# Reading a minibinder's interface, mutation by mutation

The starting design is a 65-residue helical minibinder that rests its second and third helices against the target, an ABC transporter Uup C-terminal domain-containing protein from a Verrucomicrobiota bacterium.

Target sequence: MDKSKATSARTALTAGSNGNDEDRVTAAPDRPVPGLREQKAQKRLEAETRNAVAKARREKEKRLHELEMKIAALEGQQKELAAALEDPTAYEPGGRATAINRDLSSLADDLARLTAEWENATALVAP

Starting design: SEAAEELAELREAFAKGASRRKLQRMMAKLTYAMKKALQKDGGDPELIELMRAAGRTRVDILSSQ

Modelled complex:
Amino acid sequence: MDKSKATSARTALTAGSNGNDEDRVTAAPDRPVPGLREQKAQKRLEAETRNAVAKARREKEKRLHELEMKIAALEGQQKELAAALEDPTAYEPGGRATAINRDLSSLADDLARLTAEWENATALVAP
Amino acid sequence: SEAAEELAELREAFAKGASRRKLQRMMAKLTYAMKKALQKDGGDPELIELMRAAGRTRVDILSSQ
């Protein structure tokens, strides 16, 4: 039985071995008995795969945390600007109401973009 | 006005416990409606009171999180 895991696509051949046939099937490669060296290589590959998966998960969790911190920071700025709109001096001649509302528009765009990135990152964590 | 309607809808959604994401989308719509109203008549006393009320509502929403 040929079960090379590193080449799962290559195991499309279902090798039955007969030692003395003229049939094309009997011309298929014999199935060697796995040696200690091959078993050790297989275990190392499996460990490397698990490590790669764990690393990818940690990187994704770090990315999600970074996005959440950025979103929280922008929401804090949103709160400060909203509070500034309560001040009646913002509406006096030369006041900042229009500039504050413009900044709120920019924050809304940034928050929408970061939230979409957060959603995409969470979807890639897929169970 | 469009901005007044958006503020009323935002307040209702907040009172009903709408999600943070929904409240953020509604706050964005309110900001765009206020931008249009400011371009039309930035000195309108009714618009000024509306923008101040919108500020209070946004602070309340962002403080509840």

Binder helix 2 reaches the target's E75, Q78 and helical stretch from N101 to E119. Binder helix 3 lies mainly along target residues Q78 to Y91. All structures and binding effects here are computed, not measured. Each step mutates the best binder so far, the incumbent, and is judged against it.

## Step 1

Problem: Binder M51 lies against the target's Y91 and N101, and L62 against its Q78 and K79. Do M51L and L62Q improve binding?

Solution: No, predicted binding is far worse. No reliable pose emerges. Branched leucine may fit less well than flexible methionine, or glutamine may weaken a nonpolar contact.

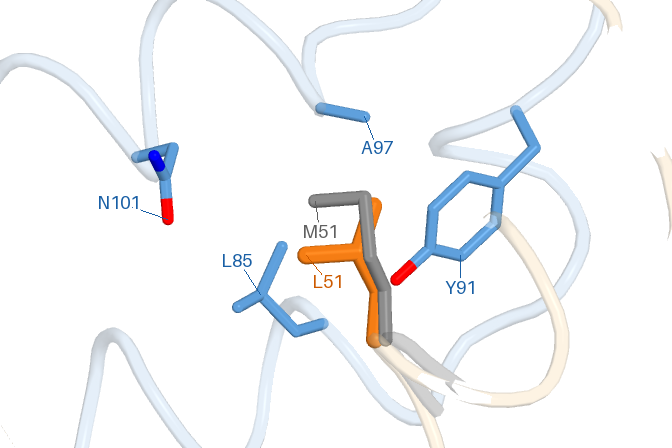
M51L overlaid on the earlier pose near target Y91 and N101, with the old side chain gray, the new one orange and target residues blue. Throughout, dashed lines are the polar contacts of just the one model drawn; the text follows the consensus of the predictions, so the two can differ.

## Step 2

Problem: Binder R56 touches the target's E86. Is it correct that R56K, with M51F beside target Y91 and N101, outperforms the incumbent?

Solution: Incorrect; it is predicted to underperform badly. Its placement is uncertain. Lysine keeps the positive charge, so the rigid phenylalanine ring is the likelier, though unproven, culprit.

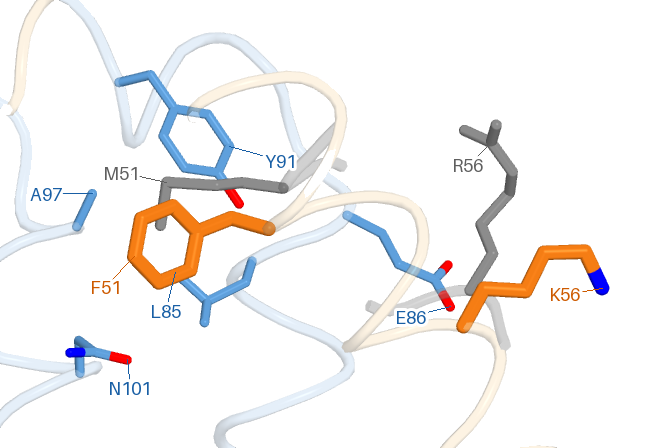
M51F and R56K near target E86, Y91 and N101.

## Step 3

Problem: Binder T31 meets the target's L104 and S105 and makes a backbone hydrogen bond with N101. Binder V59 covers target A82 and A83. Should we expect T31N with V59Q to leave binding intact, or change it?

Solution: Change it, much for the worse, in the model. The binder finds no dependable position. Both mutations put polar amides against partly nonpolar surface, a plausible cost.

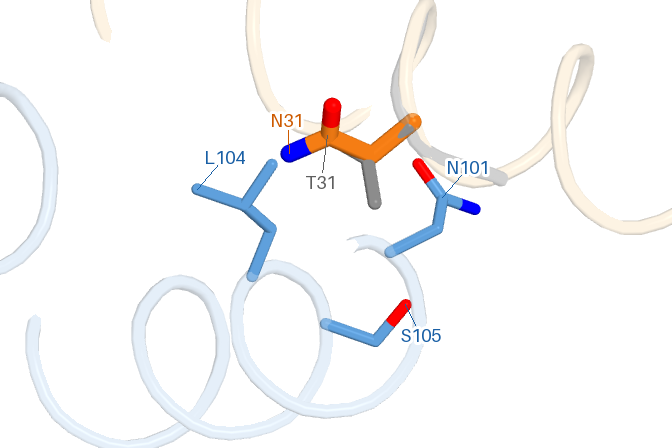
T31N overlaid on the earlier pose near target N101, L104 and S105.

## Step 4

Problem: Binder R52 hydrogen-bonds to the backbone of target E86 and leans on P88 and Y91, while R56 touches E86. Do R52Q and R56K improve binding?

Solution: Yes, predicted binding goes up, and this becomes the incumbent. Q52 keeps only the Y91 contact, and K56 still meets E86. Losing contacts does not explain a gain, and neither mutation can claim it alone.

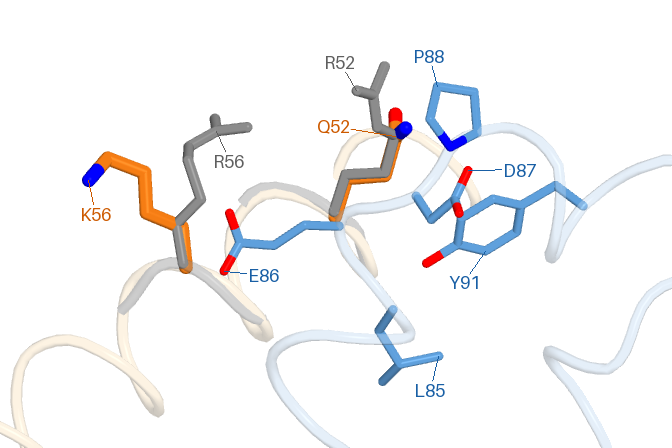
R52Q and R56K near target E86, P88 and Y91.

## Step 5

Problem: Binder T31 still sits by the target's N101, L104 and S105. Is it correct that T31I outperforms the incumbent?

Solution: Incorrect; its computed performance is far lower. No trustworthy complex forms. Isoleucine trades the hydroxyl for nonpolar bulk, which might seem to suit target L104, yet it does not help in this background.

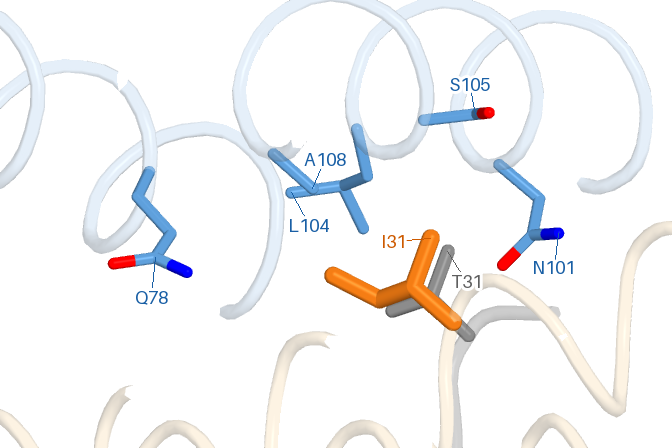
T31I near target N101, L104 and S105.

## Step 6

Problem: Binder R20 forms a salt bridge with target E75, K35 grazes target N101 and S105, and L62 rests on target Q78 and K79. Should R20H, K35D and L62V leave binding intact, or change it?

Solution: Change it, with a steep predicted decline. The pose is unresolved. Histidine, short and mostly neutral, probably cannot keep the salt bridge, though the charge reversal or smaller valine could also hurt.

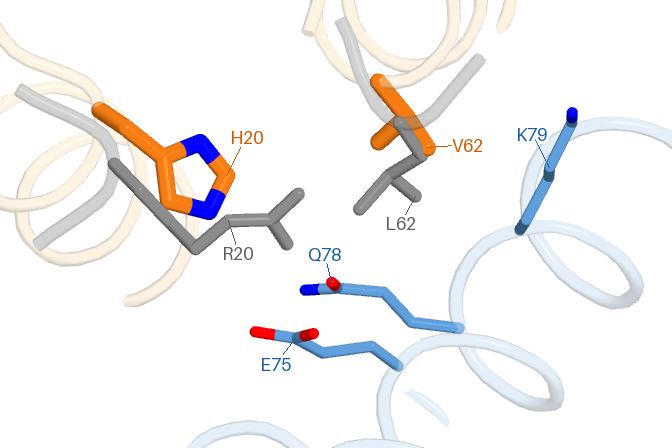
L62V and R20H near target E75, Q78 and K79.

## Step 7

Problem: Binder R21 touches the target's T115 and forms a salt bridge with its E119. Binder A28 just brushes target A108. Do R21N and A28E improve binding?

Solution: No, the variant is modelled to bind far worse. Its docking is unreliable. Asparagine lacks arginine's charge and reach, and glutamate may crowd A108 or repel the target's neighbouring D109.

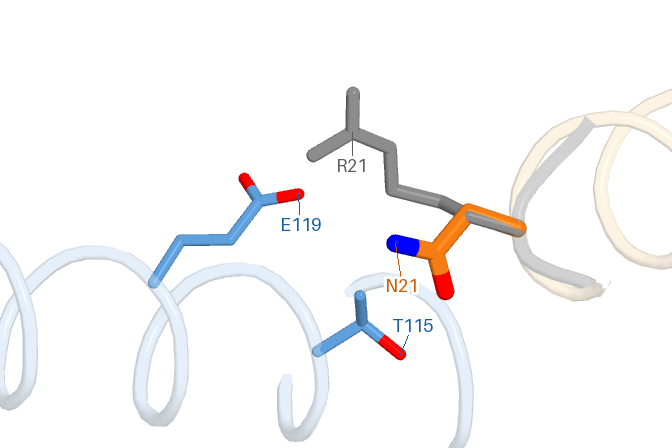
R21N overlaid on the earlier pose near target T115 and E119.

## Step 8

Problem: Binder Q24 hydrogen-bonds to target E75 and Q78, T31 meets target N101, L104 and S105, and G55 skims target A82, L85 and E86. Is it correct that Q24H, T31H and G55Y together outperform the incumbent?

Solution: Incorrect; they are predicted to fall far short. No clear binding arrangement appears. Three rings enter the interface at once, and tyrosine may be especially hard to accommodate where glycine had no side chain.

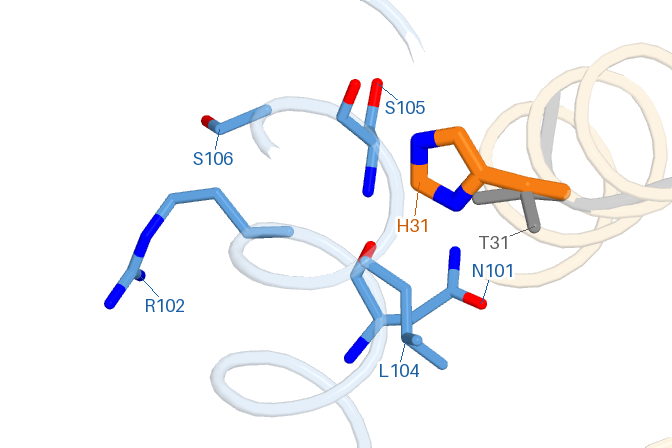
T31H overlaid on the earlier pose near target N101, L104 and S105.

## Step 9

Problem: Binder R21 pairs with target E119, and G55 lies lightly against target A82, L85 and E86. Should R21K with G55H leave binding intact, or change it?

Solution: Change it; expected binding drops sharply. The model cannot settle on a pose. Lysine preserves the charge, so suspicion again falls on bulk at position 55, although lysine's shorter reach may matter.

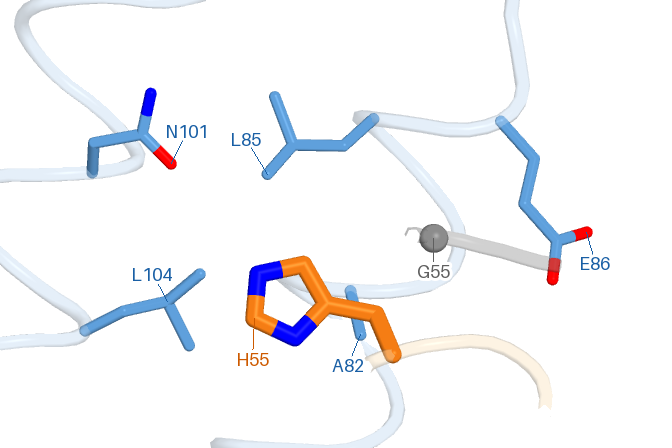
G55H near target A82, L85 and E86.

## Step 10

Problem: Binder L50, in helix 3, makes no lasting contact with the target. Does L50T improve binding?

Solution: Yes, computed binding rises, and L50T joins the incumbent. T50 makes no lasting contact either, so the interface offers no explanation. The smaller, more polar residue may subtly alter how the binder's helices sit.

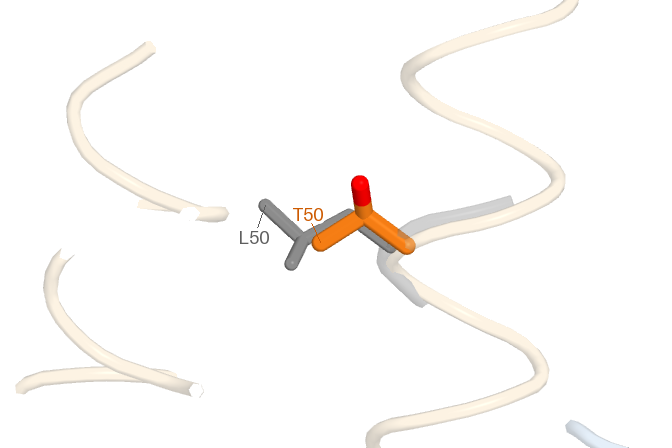
L50T, with no target residue close enough to draw.

## Step 11

Problem: Binder R11, in helix 1, has no consistent target partner, while T31 meets target N101, L104 and S105. Is it correct that R11Q with T31I outperforms the incumbent?

Solution: Incorrect; the prediction is much poorer. The binder's position is again in doubt. T31I has already done this alone, so R11Q need not be responsible.

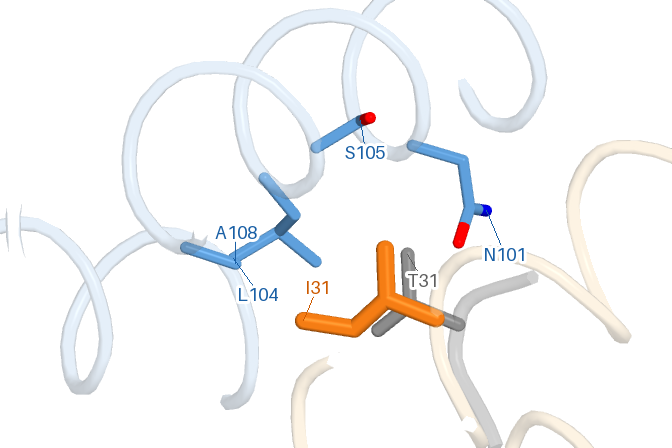
T31I near target N101, L104 and S105.

## Step 12

Problem: The incumbent now carries L50T, with T31 still against target N101, L104 and S105. Should T31I alone leave binding intact, or change it?

Solution: Change it, for a large predicted loss. There is no convincing pose, so L50T is evidently not enough to make isoleucine acceptable.

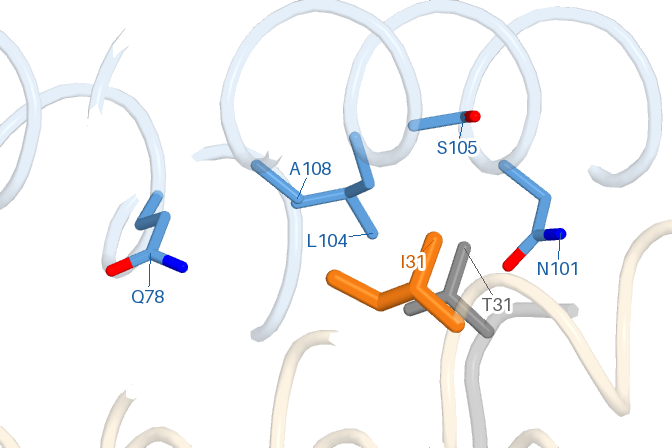
T31I beside target Q78, N101, L104, S105 and A108.

## Step 13

Problem: Binder S63 hydrogen-bonds to the target's K79. Does S63D improve binding?

Solution: No, predicted binding stays about the same, and the incumbent remains. D63 forms a salt bridge with K79, which binder V59 now also touches. An exposed charge pair may gain little over a hydrogen bond, since water competes for both partners.

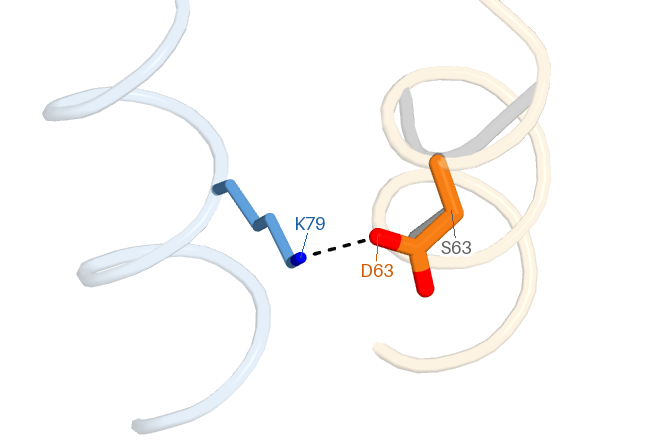
S63D near target K79.

## Step 14

Problem: Binder T31 meets target N101, L104 and S105, R58 lies against target A82, and S63 bonds to target K79. Is it correct that T31I, R58M and S63D together outperform the incumbent?

Solution: Correct; they are predicted to outperform it, and all three carry forward. I31 keeps threonine's contacts, including the backbone hydrogen bond, M58 rests on A82, and D63 pairs with K79.

Uncharged methionine may suit the nonpolar A82 better than arginine does. Still, R58M is never tested alone, so the credit belongs to the combination, and the contacts do not reveal why isoleucine is now tolerated.

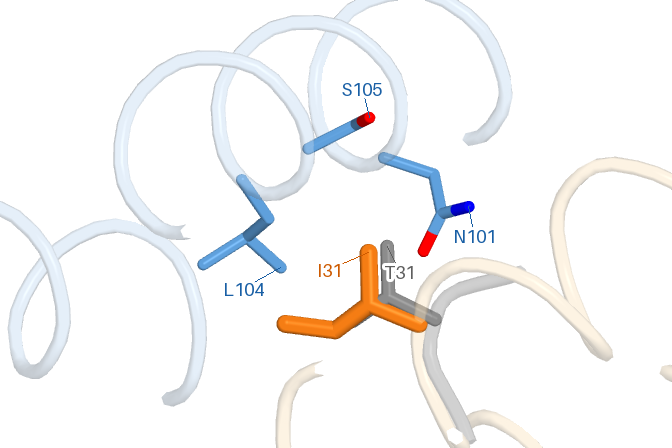
T31I next to target N101, L104 and S105.

## Step 15

Problem: Binder M51 touches target Y91 and N101, G55 skims target A82, L85 and E86, and M58 covers target A82. Should M51W, G55F and M58E leave binding intact, or change it?

Solution: Change it, heavily for the worse, by prediction. No credible pose survives. Two large rings probably overcrowd the interface, and glutamate brings charge to a nonpolar contact.

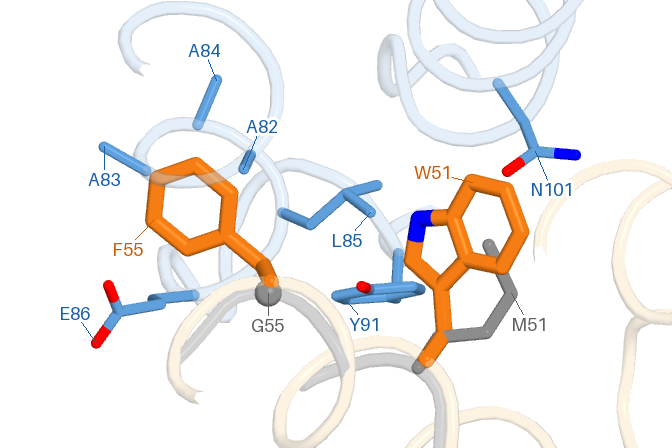
M51W and G55F overlaid on the earlier pose near target A82, L85, Y91 and N101.

## Step 16

Problem: Binder L62 rests against the target's Q78 and K79. Does L62T improve binding?

Solution: No, modelled binding is about level, so leucine stays. T62 keeps K79 but loses Q78. That contact appears dispensable here, hinting that the companion mutations may have caused the losses in steps 1 and 6.

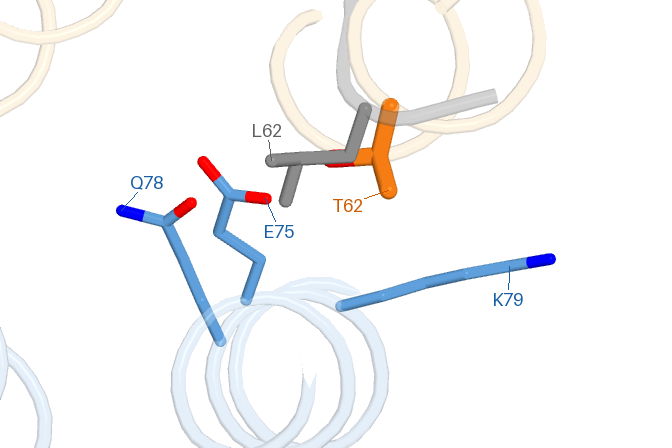
L62T near target Q78 and K79.

## Step 17

Problem: Binder Y32 hydrogen-bonds to target D109, K35 grazes target N101 and S105, and K56 touches target E86. Is it correct that Y32H, K35V and K56R together outperform the incumbent?

Solution: Incorrect; predicted performance is on par, and the incumbent stands. H32 bonds to target S105 instead, V35 settles against N101, and R56 keeps E86. Binder Q52 gains contact with E86, while I31 loses its backbone bond with N101. These exchanges may roughly cancel.

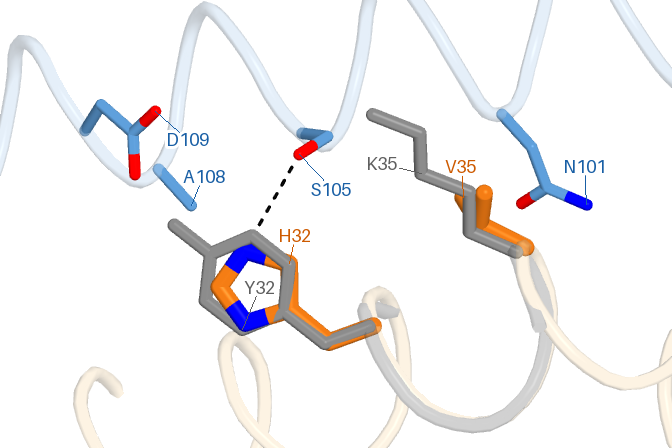
Y32H and K35V near target N101, S105 and D109.

## What this target wants

The best design comes from step 14 and carries T31I, L50T, R52Q, R56K, R58M and S63D. It is predicted to bind far better than the start, with a confidently modelled interface.

Final design: SEAAEELAELREAFAKGASRRKLQRMMAKLIYAMKKALQKDGGDPELIETMQAAGKTMVDILDSQ

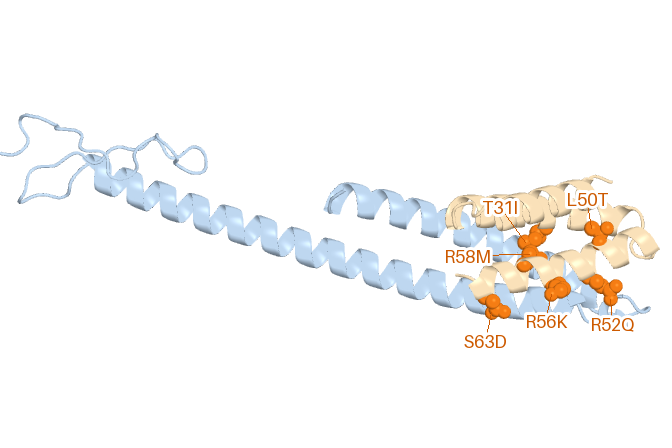
The final complex, with the target pale blue, the binder pale orange and side chains that differ from the start as orange spheres.

On binder helix 2, the predictions favor arginines at 20 and 21 facing target E75 and E119, and hydrogen-bonding side chains at 24 and 32 for target Q78 and D109. Binder M34 and L38 cover target N101. Position 31, against target L104 and S105, takes threonine, with isoleucine succeeding only once R58M and S63D accompany it.

On helix 3, they favor nonpolar I48 and M51 against target Y91, and M58 and V59 over target A82. Binder Q52 beside target Y91, a positive residue at 56 by target E86, and T50 away from the interface complete the pattern. Near target K79 there is latitude: leucine or threonine at 62, serine or aspartate at 63.

The predictions discourage rings at 51 and 55, amides at 31 and 59, and replacing the arginines at 20 and 21. Each warning rests on mutations made in groups, so none is established for a single residue.